User: What surface does this minibinder cover on its target, the biotin--[biotin carboxyl-carrier protein] ligase from Flavobacteriaceae?

Target: MRIDKLHTIDSTNDYLKRISKEENAEEDIVVWALEQTAGRGQMGTQWQTESGKNLTFSVFRKVKRITINEQFYALMAASLAVKDVLSKLLIKNVRVKWPNDILTDNDKICGILIESVIKGGQLDAMILGVGLNVNQTHWENVPRATSIKSRTGIHFELEEILSLLLKRFHHYVDLLLKGEFNTIKNDYEAHLFKKDKPATFISVGGRQFVGIIKGVSESGKLLLQEENDIVNEYDLKELQLLY

Starting binder: MKEEIRALLKRIFDEDIDVDVEDDDDGMTTVTFTYKGVEFVLRLPESIDTLEFIRQHMKPLKKLVDAIEEENK

Backbone model:
């Protein structure tokens, strides 16, 4: 295992993409930066953070037993690792807002970004980017943001939180490599935000509708039960949850 | 600077650490060392105090590596 500790970088995911190509990396690499100048979220969004107050890191890992169609299990595993650490810190009502946001109550505390390294049409490695709000307590124009310090009143050393997260990531990745996919999926689904409750969505066409989140497919599509008890699958770009 | 870094790493990691320190043309300092089979690469601009950065950030990462070593036994 290798740990790259940075002060400032464009994106920890982009850093790992570059060094994985240049160095032909075979071992796990964790890159951690105090500040990202071009941090990215899901669907091209920006991750905003105050330098030195929050944890921003990425993990590069070679994957031999995970197919392209199973790469969402890595996002599930990362979500559960974050949830476990937050629960250990006694943060209440930790939920996963599908696909990649970690909430406490209705407020976002963590975002996760998975990116894949493909070689010869096969999944060679994965890059898991994590932005976790630790000590920041004020945001401009970011509604419904929170942090560990906002919820606990306690300032944490970022390295301590990283150490807890990496231990839990290692645990869940080991389960995946042993083929424990159902264990990961069941636990992820048990922590879905709005699971088994009526919720309102907007389709890409602007139509509002009511659905009940039943879970996720193996490829990570959202399973919604709608009128007539029919369960439909949705990709991230097809809808938005209103809450 | 290299000898000061080595002495600080010895205090933090409780062993002699063979460290490599390089400055590049872009004003970045790279510190490379290995502890218990884990390679560390620090990349810091010259505006950042390298010794203070090591003091603040390396002890918890030592704890992580020690925990990984214990699990592998």
């Amino acid at each position: 295992m290798r740990i790259d500790k940075l002060h400032t970088i464009d994106s920890t995911n982009d850093y790992l993409k570059r060094i994985s190509k240049e160095e032909n990396a075979e071992e796990d690499i964790v890159v951690w930066a105090l500040e990202q100048t071009a941090g990215r979220g899901q669907m091209g969004t920006q991750w905003q953070t105050e330098s030195g107050k929050n944890l921003t890191f990425s993990v590069f890992r070679k994957v031999k037993r995970i197919t392209i169609n199973e790469q969402f299990y890595a996002l599930m595993a990362a979500s559960l690792a974050v949830k476990d650490v937050l629960s250990k810190l006694l943060i209440k009502n930790v939920r996963v807002k599908w696909p990649n946001d970690i909430l406490t109550d209705n407020d976002k505390i963590c975002g996760i970004l998975i990116e894949s390294v493909i070689k010869g049409g096969q999944l060679d490695a994965m890059i898991l980017g994590v932005g976790l709000n630790v000590n920041q307590t004020h945001w401009e124009n970011v509604p419904r943001a929170t942090s560990i310090k906002s919820r606990t009143g306690i300032h944490f050393e970022l390295e301590e939180i990283l150490s807890l997260l990496l231990k839990r990531f290692h645990h869940y990745v080991d389960l995946l490599l042993k083929g424990e996919f159902n264990t990961i999926k069941n636990d992820y689904e048990a922590h879905l935000f709005k699971k088994d409750k009526p919720a309102t969505f907007i389709s890409v066409g602007g139509r509002q509708f009511v659905g009940i989140i039943k879970g996720v497919s193996e490829s990570g599509k959202l399973l919604l039960q709608e009128e007539n008890d029919i369960v439909n699958e949705y990709d991230l770009k097809e809808l938005q949850l209103l809450y | 600077m290299k000898e000061e870094i080595r002495a600080l790493l010895k205090r933090i990691f409780d062993e002699d650490i063979d460290v490599d320190v390089e400055d590049d043309d872009d004003g970045m300092t790279t510190v490379t060392f290995t502890y218990k089979g884990v390679e560390f690469v620090l990349r810091l601009p010259e505006s950042i105090d390298t010794l203070e950065f090591i003091r603040q950030h390396m002890k918890p990462l030592k704890k992580l590596v020690d925990a990984i070593e214990e699990e592998n036994k």

Expert: It covers the target's N-terminal strand, M1 to H7, and a neighbouring patch around W32 and the helix bearing E159 and S163. The binder's third strand pairs with that strand, while its second helix lies across the patch. All structures and outcomes here come from computer prediction, with nothing measured. Each variant is compared with the reference, the best design so far, and only improvements carry forward.

User: What do V41A and L64N do? Binder V41 pairs with the target strand and packs against R2 and D4; binder L64 touches target S163 and L166.

Expert: The modelled interface deteriorates, and no reliable binding arrangement emerges. Both swaps remove hydrophobic surface, so either could be responsible.

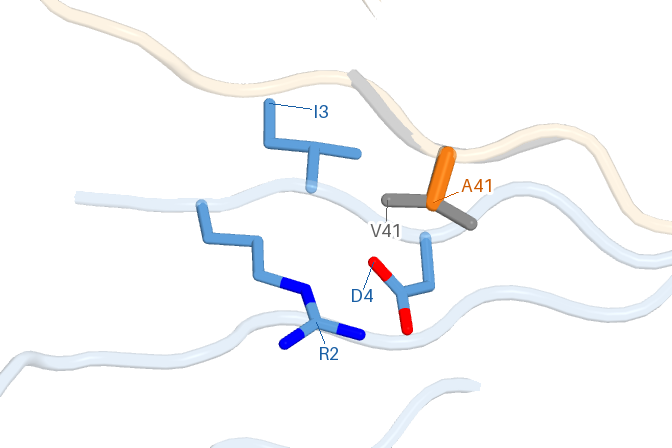
Binder swap V41A beside target R2, I3 and D4, with the old side chain gray, the new one orange and target residues blue. Throughout, dashed lines are the polar contacts of just the one model drawn; a bond that most other predictions lack is treated as absent in the text.

User: How about V41T with T50D? T50, in the second helix, has no lasting target contact.

Expert: The pair is predicted to be harmful, leaving the binder's placement uncertain. Threonine keeps valine's shape but adds polarity, which may suit this spot poorly, though the new aspartate could also matter.

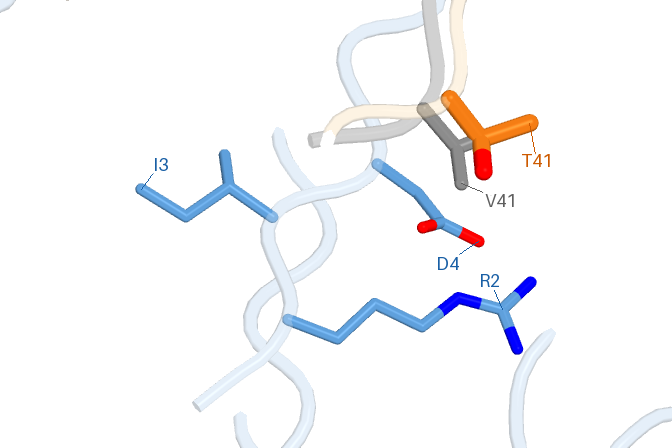
V41T beside target R2, I3 and D4.

User: And I48V with E71Q? Loop residue I48 rests on target H7, while helical E71 grazes target K167.

Expert: The modelled interaction gets stronger, making this the reference. V48 still meets H7, and Q71 hydrogen-bonds to target S163 and K167. Those bonds plausibly anchor the helix end, although neither swap is isolated.

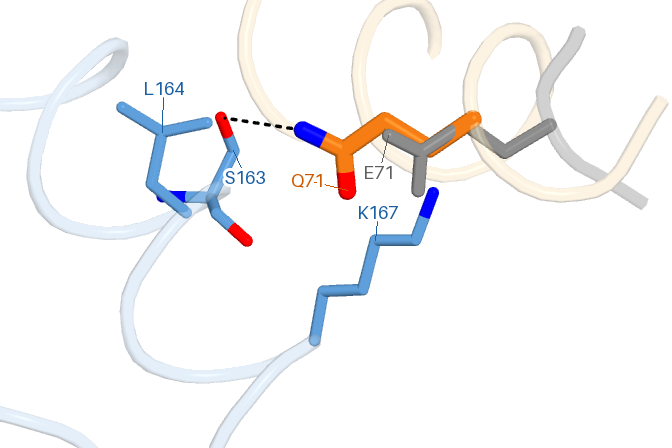
E71Q near target S163, L164 and K167, with the old binder laid onto the new pose.

User: What about E39Q and K73R? E39 makes backbone bonds to target M1 and I3 and lies near E27; terminal K73 has no stable contact.

Expert: The modelled interface improves, and both carry forward. Q39 keeps the strand pairing without placing a negative charge near target E27, while R73 stays free. Reduced repulsion is possible, but the credit cannot be divided.

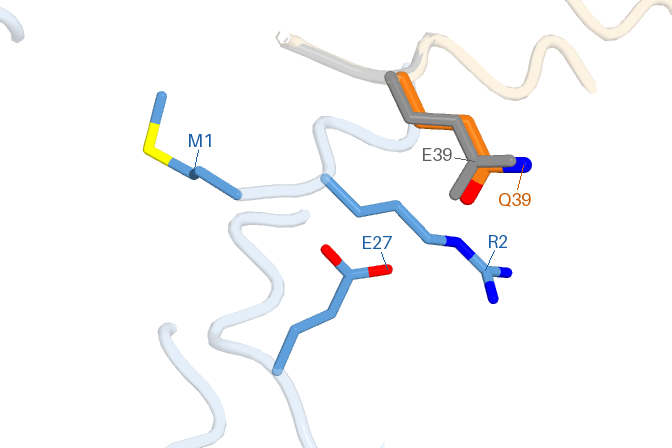
E39Q near target M1, R2 and E27.

User: What happens with L44F and L64A? L44 brushes target H7, and L64 now sits against target L162 and S163.

Expert: They are predicted to destabilize the complex severely, with no dependable pose. Alanine may leave a hollow between the helices, or phenylalanine may crowd the strand.

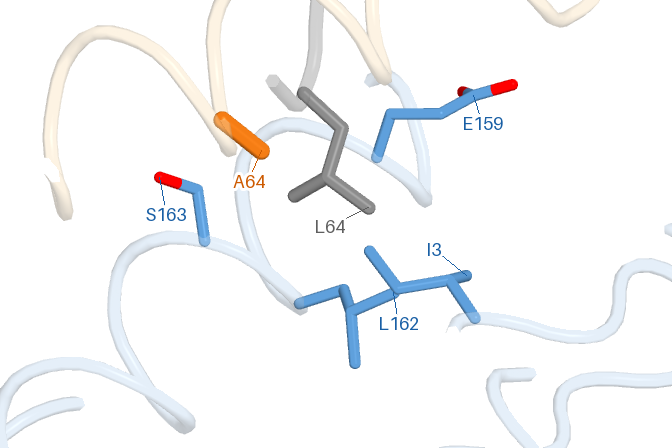
L64A near target I3, E159, L162 and S163.

User: And V38E with L64M? Strand residue V38 covers target M1 and I3, and L64 meets the target helix.

Expert: The modelled interface deteriorates sharply, and the binder cannot be placed with confidence. A charge against those nonpolar residues is probably costly, and methionine may fit less well than leucine.

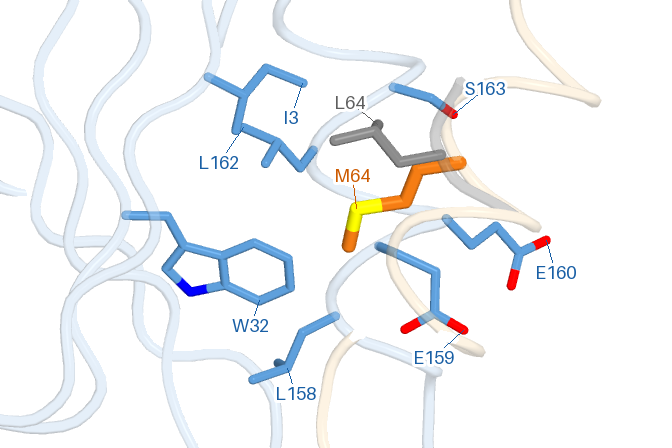
L64M near target I3, W32, L162 and S163, with the variant laid onto the earlier pose.

User: What does L44F do alone, given leucine's slight contact with target H7?

Expert: It is predicted to be harmless, without gain, so the reference stands. F44 also only skims H7, though neighbouring contacts rearrange. This points to L64A as the likely problem in the earlier pair.

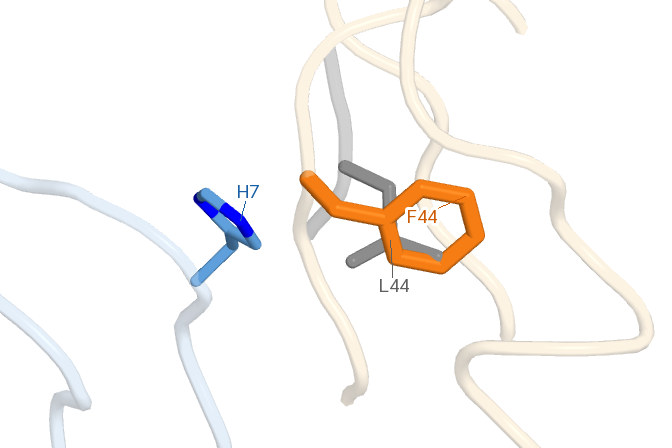
L44F beside target H7.

User: How do R43K and K63L fare? Strand residue R43 hydrogen-bonds to target Y15 and forms a salt bridge with E23; helical K63 touches target E159.

Expert: The modelled interaction gets much weaker. K43 keeps the Y15 bond but loses the salt bridge, and L63 leaves E159. Lysine may lack arginine's reach, but either lost contact with an acidic residue could contribute.

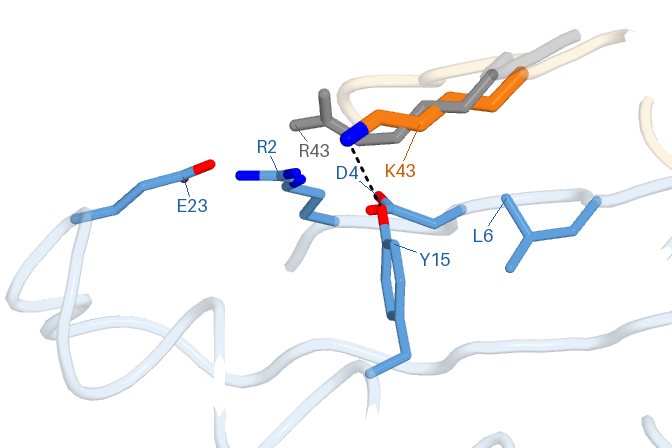
R43K near target L6, Y15 and E23.

User: What about F40I? That strand phenylalanine packs against target I3.

Expert: The modelled interface improves greatly, giving a new reference. I40 itself hardly reaches I3, but binder L64 gains target W32, and Q71 bonds to the S163 backbone. The smaller, strand-friendly side chain may let the helix settle better.

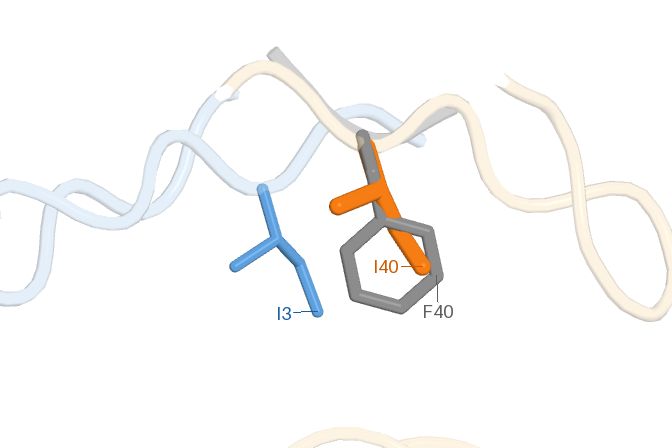
F40I beside target I3.

User: And H57M? This helix histidine lies against target K5 and L34.

Expert: It is predicted to be harmful. M57 keeps K5 and trades L34 for W32, while binder R43 loses its Y15 bond and E23 salt bridge. A flexible chain may position the binder less well than the ring.

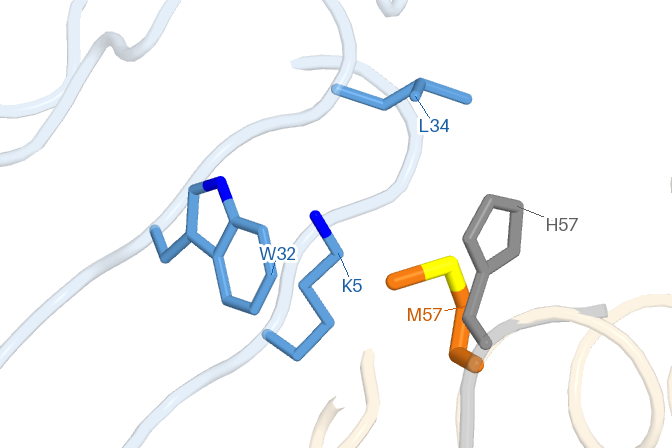
H57M near target K5, W32 and L34.

User: What does R43L do? The arginine reaches target Y15 and E23.

Expert: The modelled interaction gets far weaker. L43 touches target L6 and makes a backbone bond to K5, but loses both former partners. As with lysine, the E23 bridge disappears, suggesting that arginine's long, charged side chain matters.

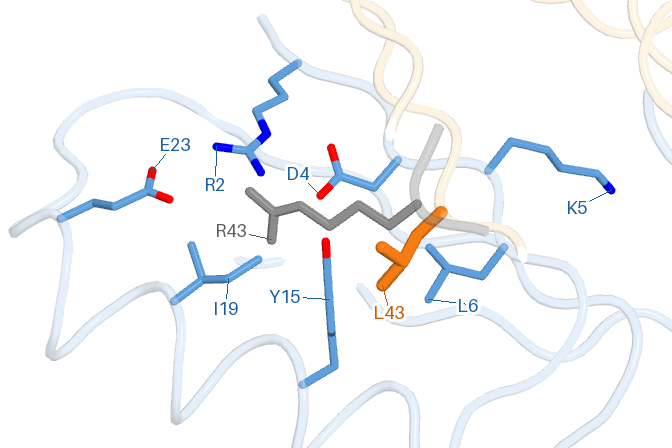
R43L near target K5, L6, Y15 and E23.

User: How about P60A with L61R? In the helix, P60 contacts target E159 and L61 contacts target W32.

Expert: Together they are predicted to destabilize the complex greatly, and no trustworthy pose remains. Burying a charge beside W32 is a likely cost, though losing proline may add to it.

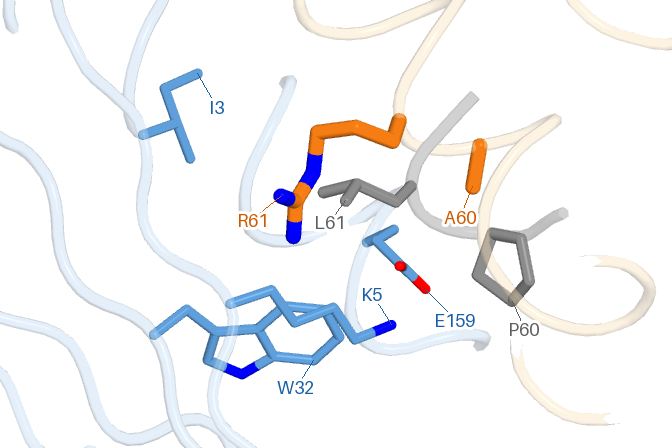
L61R and P60A near target I3, K5, W32 and E159.

User: And L44K with K63M? L44 only grazes target H7, as K63 now does target E159.

Expert: The modelled interface deteriorates markedly. K44 still brushes H7, M63 loses E159, and binder R43 lets go of target Y15. Such light contacts at the swapped positions explain little, though both variants removing K63 fare badly.

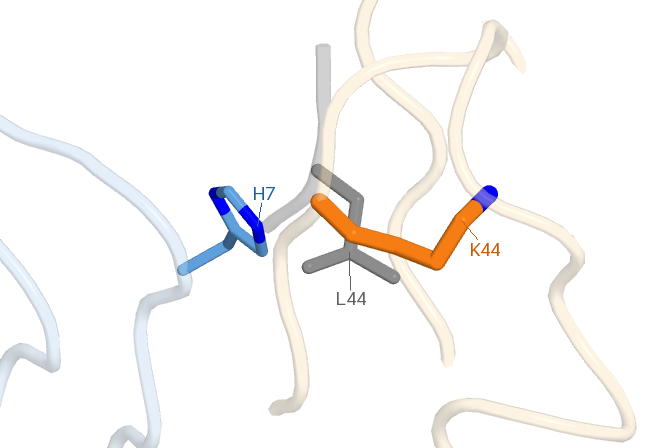
L44K beside target H7.

User: What about L64M with Q71E? L64 sits among target W32, L162 and S163, and Q71 bonds to the S163 backbone.

Expert: The pair is predicted to be very harmful. M64 adds contacts with target I3 and E159, while E71 forms a salt bridge with target K167 but loses the backbone bond. Glutamate cannot donate a hydrogen bond as glutamine does, which may matter, as may methionine's different shape.

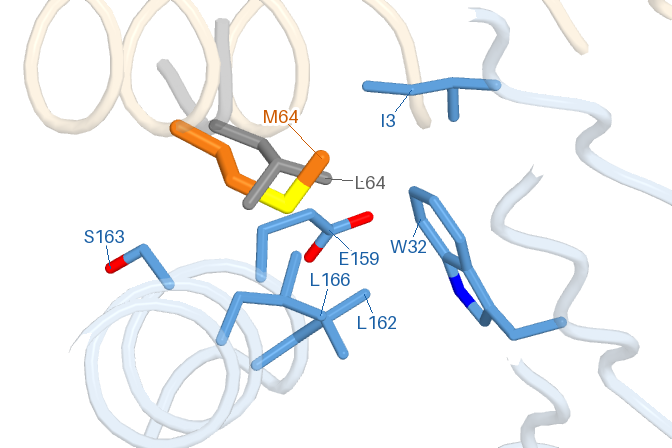
L64M near target I3, W32, E159, L162 and S163.

User: What happens with L42N? That strand leucine leans on target K5.

Expert: The modelled interaction is essentially unchanged, so the reference stays. N42 scarcely touches K5, but binder M58 picks up that contact, perhaps compensating.

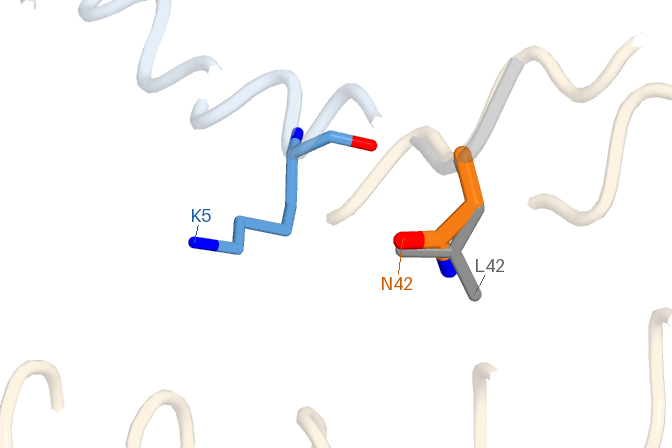
L42N beside target K5.

User: And L61A, at the leucine resting on target W32?

Expert: The modelled interface deteriorates. A61 no longer reaches the target, and binder R43 loses its Y15 bond. Together with the arginine variant, this suggests that the tryptophan needs a sizeable nonpolar partner here.

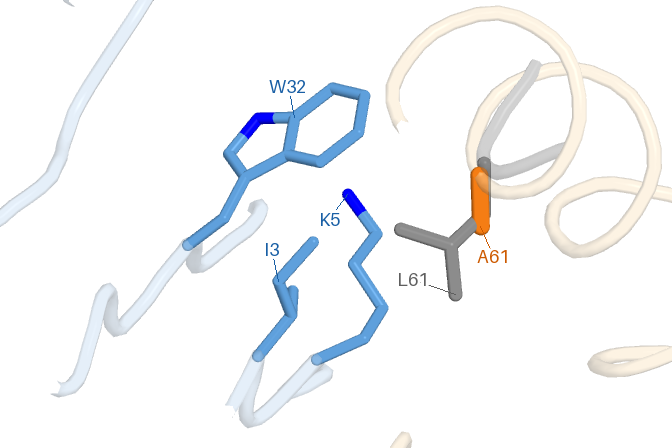
L61A near target I3, K5 and W32.

User: What does L64W do? The leucine contacts target W32, L162 and S163.

Expert: It is predicted to destabilize the complex substantially. W64 spreads onto target I3, V30, E159 and L166, yet binder L61 loses W32 and Q71 loses its S163 bond. The bulky ring probably props the helix out of position.

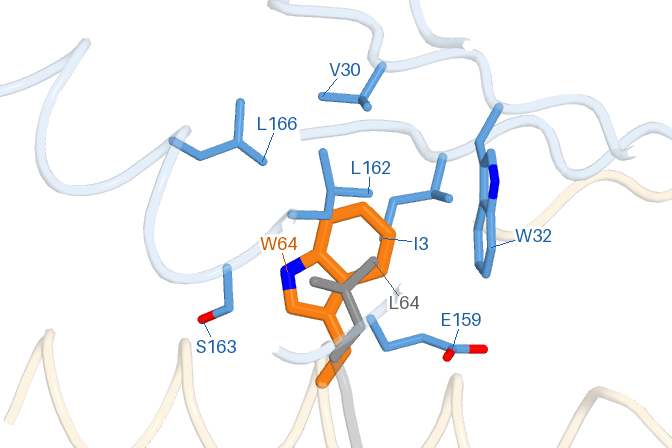
L64W near target I3, V30, W32, L162, S163 and L166.

User: How about Q39E? Q39 pairs with target M1 and I3 through its backbone and touches R2.

Expert: This reversal is predicted to be harmless, with no benefit, so Q39 stays. The contacts persist although the charge near target E27 returns. That repulsion seems minor here, casting doubt on it as the explanation for the earlier gain.

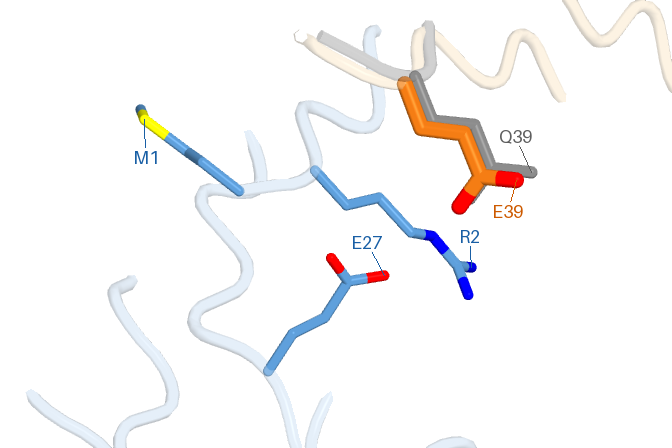
Q39E near target M1, R2 and E27.

User: Which design comes out best, and what does this target want?

Expert: The best carries E39Q, F40I, I48V, E71Q and K73R, and its confidently modelled interface is far better than the starting one.

Final binder: MKEEIRALLKRIFDEDIDVDVEDDDDGMTTVTFTYKGVQIVLRLPESVDTLEFIRQHMKPLKKLVDAIEEQNR

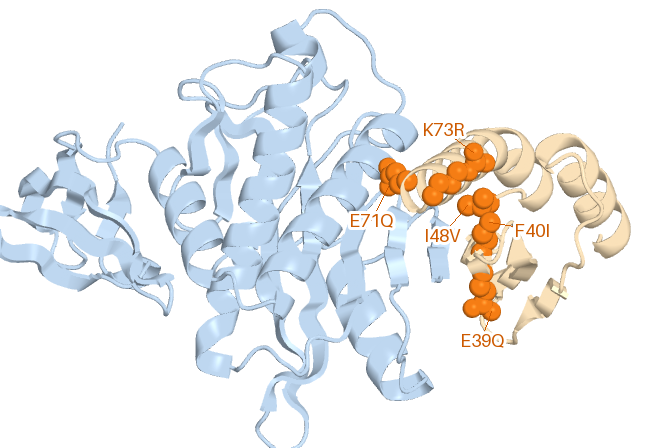
The final complex, with the target pale blue, the binder pale orange and the changed side chains as orange spheres.

The predictions favor backbone pairing of binder positions 39 and 41 with the target's N-terminal strand, with isoleucine rather than phenylalanine at 40. They favor binder R43 reaching target Y15 and E23, H57 against target K5 and L34, and leucines at 61 and 64 around target W32. With less certainty, since they change only in pairs, they favor binder V38, V41, P60, K63 and Q71.

Binder positions 39, 42 and 44 tolerate some change. The predictions argue against shrinking L61, replacing R43, or putting charges on the hydrophobic patch. Every variant that replaces L64 fares worse, even those making extra contacts, so fit appears to matter more than bulk.